# Side-chain choices for a minibinder against Holliday junction resolvase

The target is a Holliday junction resolvase, an enzyme that cuts four-way DNA junctions. The site is a largely helical surface, rich in lysine and arginine, with hydrophobic patches and adjoining loops.

Target sequence: MKYVITVEGIEAAPQGSKRHIGRGIMIESCKRVKSWRDAVRVEANKVVGELIEEPVHIDLVFWFHRPKSHLNAKGELKQSAPKYPTTRNKGDIDKLCRSTLDALTLSAIADDSQVVSLQAQKYYCDKKYTIKPHSMITIQTICKGSGDE

Starting 94-residue minibinder: MTREEALRLLESQLDEMERYLDETEAGDEGALERFDRADDRFVESMKRYEGAITDAELDAVLRRYAAIMERFKEVAARHFDAMRRARRRRARGQ

Predicted starting complex, target first:
């Protein structure tokens, strides 16, 4: 069984560090991750009726806003612009996974221990293809064992 | 605003946020939205008054806020699960 959850109009936010980097930064991080998890839960509730209790493969694709500093005056991507969102403020991929799995627990899956396979990618949006900030969450159920189910 | 007044305001706002979490756990359908508005007010107050309190007081306030936001994660998950269950009951024509 395959479920596709699309979260539009918001960027994914990483699970925050336990250490404070700066007081204003800590508050902003908490707000971003709260908003992200709420958005995931809202969209998951539209797609998933009963909680998935089988083992799952989860695929996560995060699309981030490309800063204006990456574009020239014509709106074209500069040669020097990075291909992928590798800046600290977009978040480490594992932290983006952690926050997202937390939001899926009790809104799509019963427990994150069900996730036996996880794939994640992060990209910048592409103005050429009118890709706006969003994320795609794909959940695919996996047979527990051979011949017994 | 004095140091004591600023600290009392920030602590009262954190108290308010915790009450809304308690109310959400008790089944109040509107409490989570009220929590969100209280969170916004607290963030604005922090921007305005963080310089009015001592570093030790600020660290304590921020630690408490982080704990509230961690609790929110679990409370929100249960709230959305309950909404999903109620939506399914209505879809079955009950």
């Amino acid at each position: 069984m395959k479920y596709v959850i699309t979260v539009e109009g918001i960027e994914a936010a990483p699970q925050g560090s336990k250490r404070h980097i700066g007081r204003g930064i800590m508050i902003e991080s908490c707000k971003r991750v709260k908003s992200w998890r709420d958005a995931v839960r809202v969209e998951a509730n539209k797609v998933v009726g009963e909680l998935i209790e089988e083992p799952v493969h989860i695929d996560l694709v995060f699309w981030f806003h490309r800063p204006k500093s990456h574009l020239n005056a014509k709106g074209e991507l500069k040669q020097s612009a990075p291909k992928y969102p590798t800046t600290r403020n977009k978040g480490d991929i594992d932290k983006l996974c952690r926050s997202t799995l937390d939001a899926l627990t009790l809104s799509a899956i019963a427990d994150d221990s069900q996730v036996v396979s996880l794939q994640a990618q992060k990209y910048y949006c592409d103005k050429k293809y009118t890709i706006k900030p969003h994320s795609m969450i794909t959940i695919q159920t996996i047979c527990k064992g051979s011949g017994d189910e | 605003m004095t140091r004591e007044e600023a600290l009392r305001l920030l602590e009262s706002q954190l108290d308010e946020m915790e009450r809304y979490l308690d109310e959400t756990e008790a089944g109040d359908e509107g409490a989570l939205e009220r929590f969100d508005r209280a969170d916004d007010r607290f963030v604005e107050s922090m921007k305005r008054y963080e310089g009015a309190i001592t570093d030790a007081e600020l660290d304590a306030v921020l630690r408490r806020y982080a704990a509230i936001m961690e609790r929110f994660k679990e409370v929100a998950a249960r709230h959305f699960d309950a909404m999903r269950r109620a939506r399914r009951r209505r879809a079955r024509g009950q």

Every structure and binding outcome here is computed rather than measured. Each round makes substitutions in the parent sequence, meaning the best binder so far.

## Round 1

Problem: Binder R84, in helix 3, hydrogen-bonds to the target's G49 backbone and touches its L51. Does R84L weaken predicted binding?

Solution: Yes, the prediction is weaker, so R84 stays. No reliable pose emerges, but leucine's side chain cannot supply that hydrogen bond, a plausible cause.

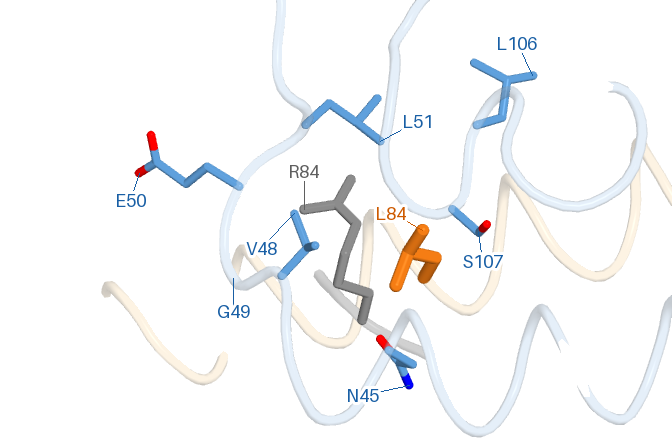
R84L near target G49 and L51, with the old side chain gray, the new one orange and target residues blue. In every panel, a dashed line is a polar contact in that particular model; only those that persist from model to model count as bonds in the text.

## Round 2

Problem: Binder D36, in helix 2, forms a salt bridge with target K34 near the like-charged target D38. What consequence does D36E have?

Solution: Predicted binding becomes weaker, and D36 remains. The complex is uncertain; the longer side chain may balance attraction and repulsion less well.

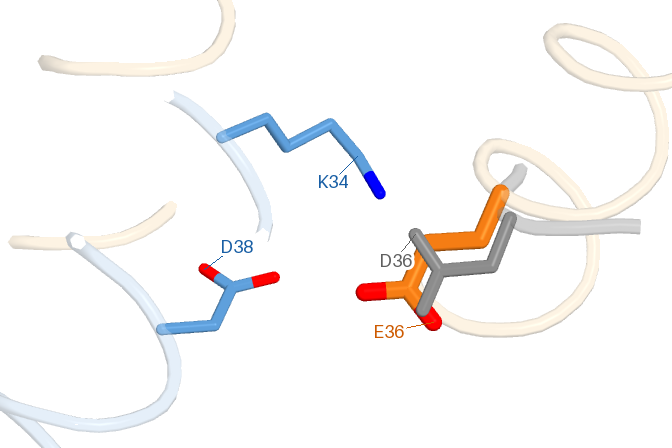
D36E beside target K34 and D38.

## Round 3

Problem: Binder L58, in helix 3, rests against target R23. Does L58A make the binder stick better?

Solution: Yes, modelled binding improves, and L58A is carried forward. Alanine still touches target R23, which gains a salt bridge to binder E50. The smaller side chain may make room for that pairing.

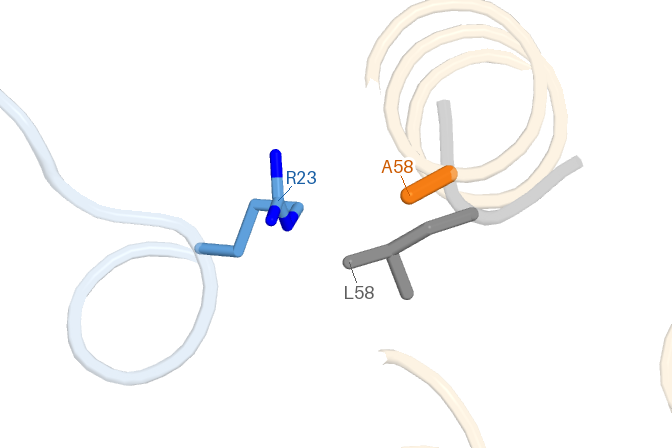
L58A beside target R23.

## Round 4

Problem: Binder R87, in helix 3, hydrogen-bonds to the backbone of target N45. Does R87Y make a weaker binder?

Solution: Yes, far weaker by prediction, so it is dropped. The variant cannot be placed reliably; a rigid ring may fail to reproduce arginine's backbone contact.

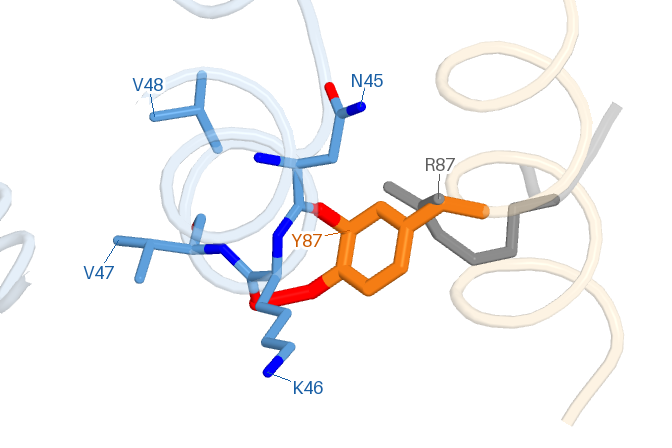
R87Y near target N45 and V48.

## Round 5

Problem: In helix 3, binder E70 grazes target Q15, and binder A77 meets target L106. What follows from E70R with A77T?

Solution: Computed binding becomes much weaker, and neither is kept. There is no dependable pose. The charge reversal, threonine's extra bulk or both could be responsible.

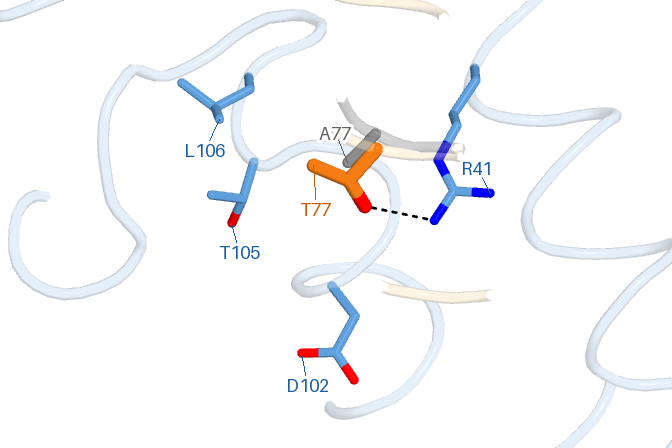
A77T near target T105 and L106.

## Round 6

Problem: Does R87S, replacing the arginine bonded to target N45's backbone, improve binding?

Solution: No, predicted binding is far worse, and R87 stays. No convincing complex emerges. Since both large and small replacements lose, arginine's reach or charge probably matters.

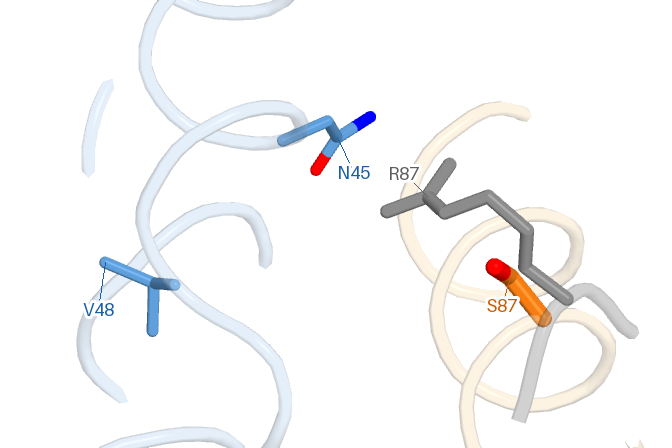
R87S laid onto the earlier design's pose, near target N45 and V48.

## Round 7

Problem: Binder A77 lies against target L106. Does A77E weaken binding?

Solution: Yes, the prediction is much weaker, so alanine remains. The geometry is unresolved, but a larger, charged group probably suits this hydrophobic contact poorly.

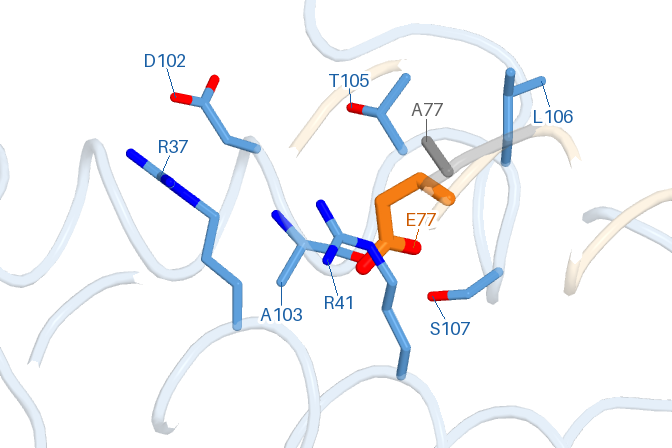
A77E laid onto the earlier design's pose, near target D102 and L106.

## Round 8

Problem: Binder M69, in helix 3, contacts target C30 and K34. What effect does M69I have?

Solution: Modelled binding weakens, and M69 is retained. Isoleucine keeps both contacts. Elsewhere, binder R84 meets target N45, while binder R88 loses its salt bridge to target E50. Branching near the backbone may shift how the helix sits.

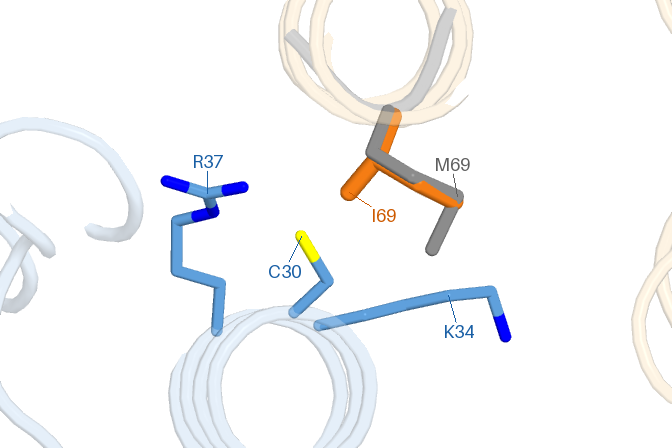
M69I beside target C30 and K34.

## Round 9

Problem: Binder E50, in helix 2, pairs with target R23; binder L62, in helix 3, nestles against target R23, M26 and I27. Do E50Y and L62V tighten binding?

Solution: No, predicted binding is far worse, and both are discarded. No trustworthy pose results. Removing a charge and shortening a hydrophobic side chain could each hurt.

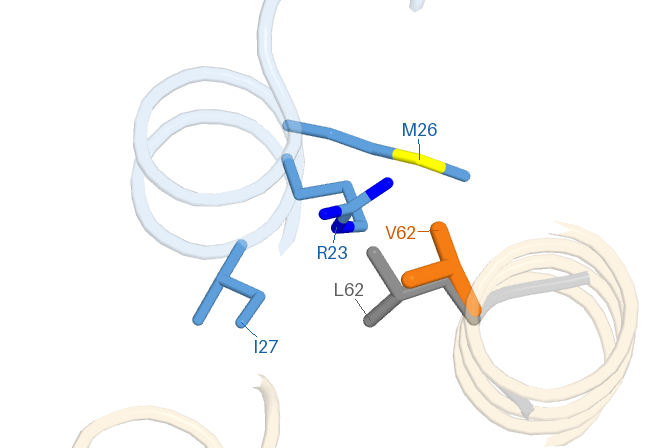
L62V laid onto the earlier design's pose, near target R23, M26 and I27.

## Round 10

Problem: Binder R88, in helix 3, touches target G49 and forms a salt bridge with target E50. Does R88E make a weaker binder?

Solution: Not weaker; it is predicted to be stronger, in fact, and joins the parent sequence. Glutamate keeps only the G49 contact, while binder R84 gains contact with target N45. With a salt bridge lost, the contacts do not readily explain the improvement.

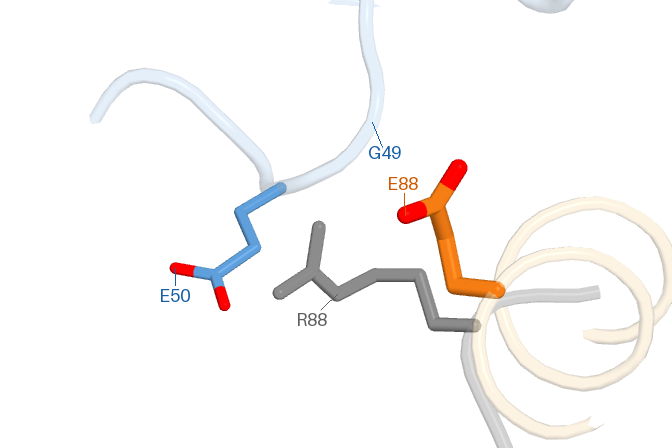
R88E beside target G49 and E50.

## Round 11

Problem: Binder F72, in helix 3, leans on target K34 and D38. What consequence does F72E have?

Solution: Computed binding becomes stronger, and F72E is kept. Glutamate forms salt bridges with target K34 and R37, which likely outweigh repulsion from target D38.

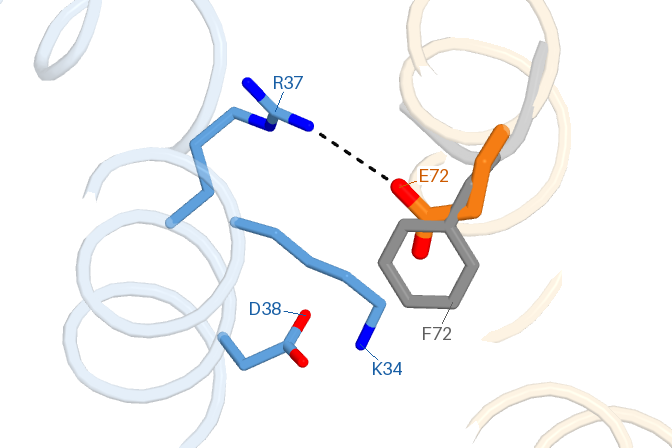
F72E among target K34, R37 and D38.

## Round 12

Problem: Binder R84 touches target G49 and L51, hydrogen-bonding to the former's backbone. Does R84H help the binder stick?

Solution: No, predicted binding is much worse, so R84 stays. Histidine bonds to the backbones of target V48 and G49 but loses L51. As leucine also fares poorly, arginine's length or charge seems important.

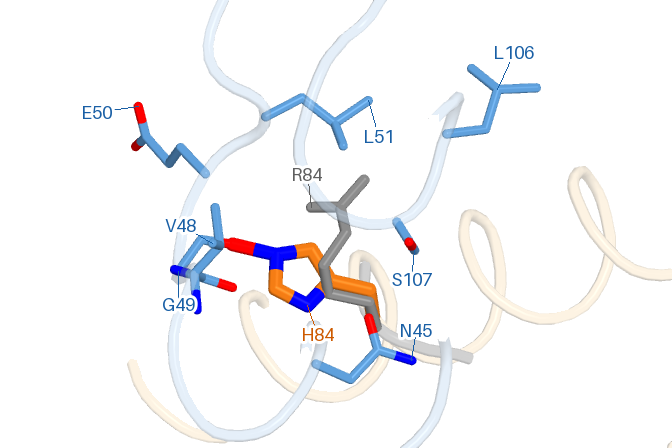
R84H near target V48, G49 and L51.

## Round 13

Problem: In helix 3, binder K73 touches target R37, forms a salt bridge with target D102 and bonds through its backbone to target R41. Binder D81 contacts target L106. Do K73Q and D81M weaken binding?

Solution: Yes, the prediction is far weaker, and neither is adopted. Methionine keeps the L106 contact; glutamine adds a hydrogen bond to R41 but loses the salt bridge. Binder R84 gains hydrogen bonds, while binder R87 and E88 lose contacts. The missing charge pair may contribute, though neither substitution is tested alone.

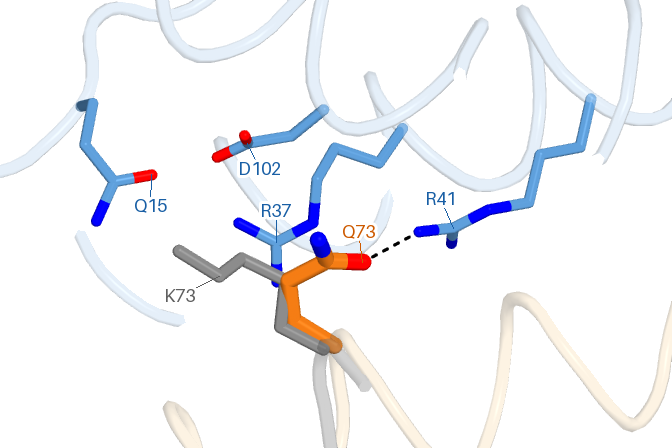
K73Q near target R37, R41 and D102.

## Round 14

Problem: Binder A66, in helix 3, only brushes target M26, while binder E72 pairs with target K34 and R37. What do A66M and E72Y do together?

Solution: Modelled binding strengthens, and both enter the parent sequence. Methionine settles against target M26. Tyrosine gives up the salt bridges but lies against target K34 and D38, hydrogen-bonding to the latter. Binder D59 also gains a hydrogen bond to target H20. Fuller packing, relieved repulsion or both may explain the gain.

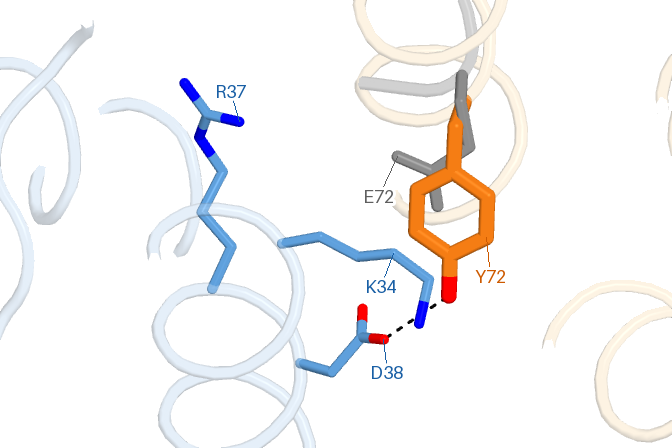
E72Y among target K34, R37 and D38.

## Round 15

Problem: Binder D59, in helix 3, hydrogen-bonds to target H20 and pairs with target R23; binder A77 touches target L106. Do D59Q and A77I improve binding?

Solution: No, predicted binding worsens, and the parent sequence stands. Glutamine makes only a hydrogen bond to R23, while isoleucine still touches L106. Binder V43, K73 and R84 lose contacts, and binder E88 nears the like-charged target E50. Lost charge or added bulk may unsettle the interface.

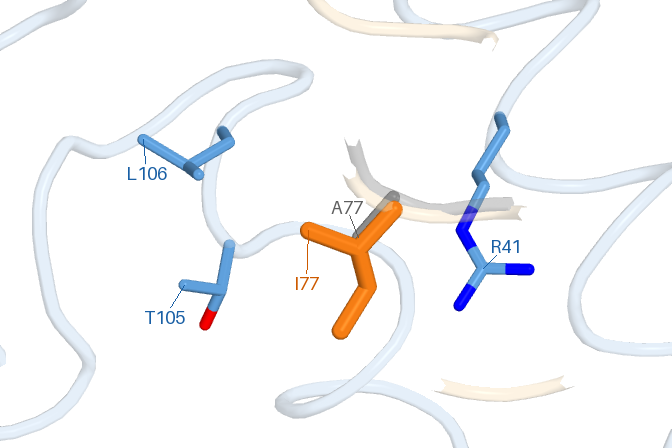
A77I near target R41, T105 and L106.

## What this target wants

The best design carries L58A, A66M, F72Y and R88E. It is predicted to bind far better than the start, with a confidently modelled interface.

Final sequence: MTREEALRLLESQLDEMERYLDETEAGDEGALERFDRADDRFVESMKRYEGAITDAEADAVLRRYMAIMERYKEVAARHFDAMRRARERRARGQ

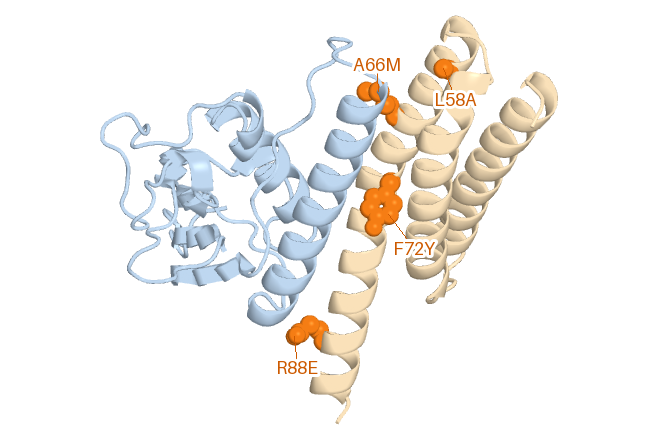
The final complex, target pale blue and binder pale orange, with side chains that differ from the start as orange spheres.

The predictions favor acidic binder residues facing the target's positive charges: E50, D55 and D59 around target R23, D39 and D40 at target K31, and D36 at target K34. Binder L62, Y65, M66 and M69 cover the hydrophobic patch of target M26, I27 and C30, though several of these positions are never varied alone.

They also favor alanine at binder positions 58 and 77, a hydrogen-bonding side chain at 72, lysine at 73, glutamate over arginine at 88, and arginines at 84 and 87 reaching the target's backbone. They argue against replacing those two arginines, lengthening binder D36, putting isoleucine at 69 or placing glutamate at 77.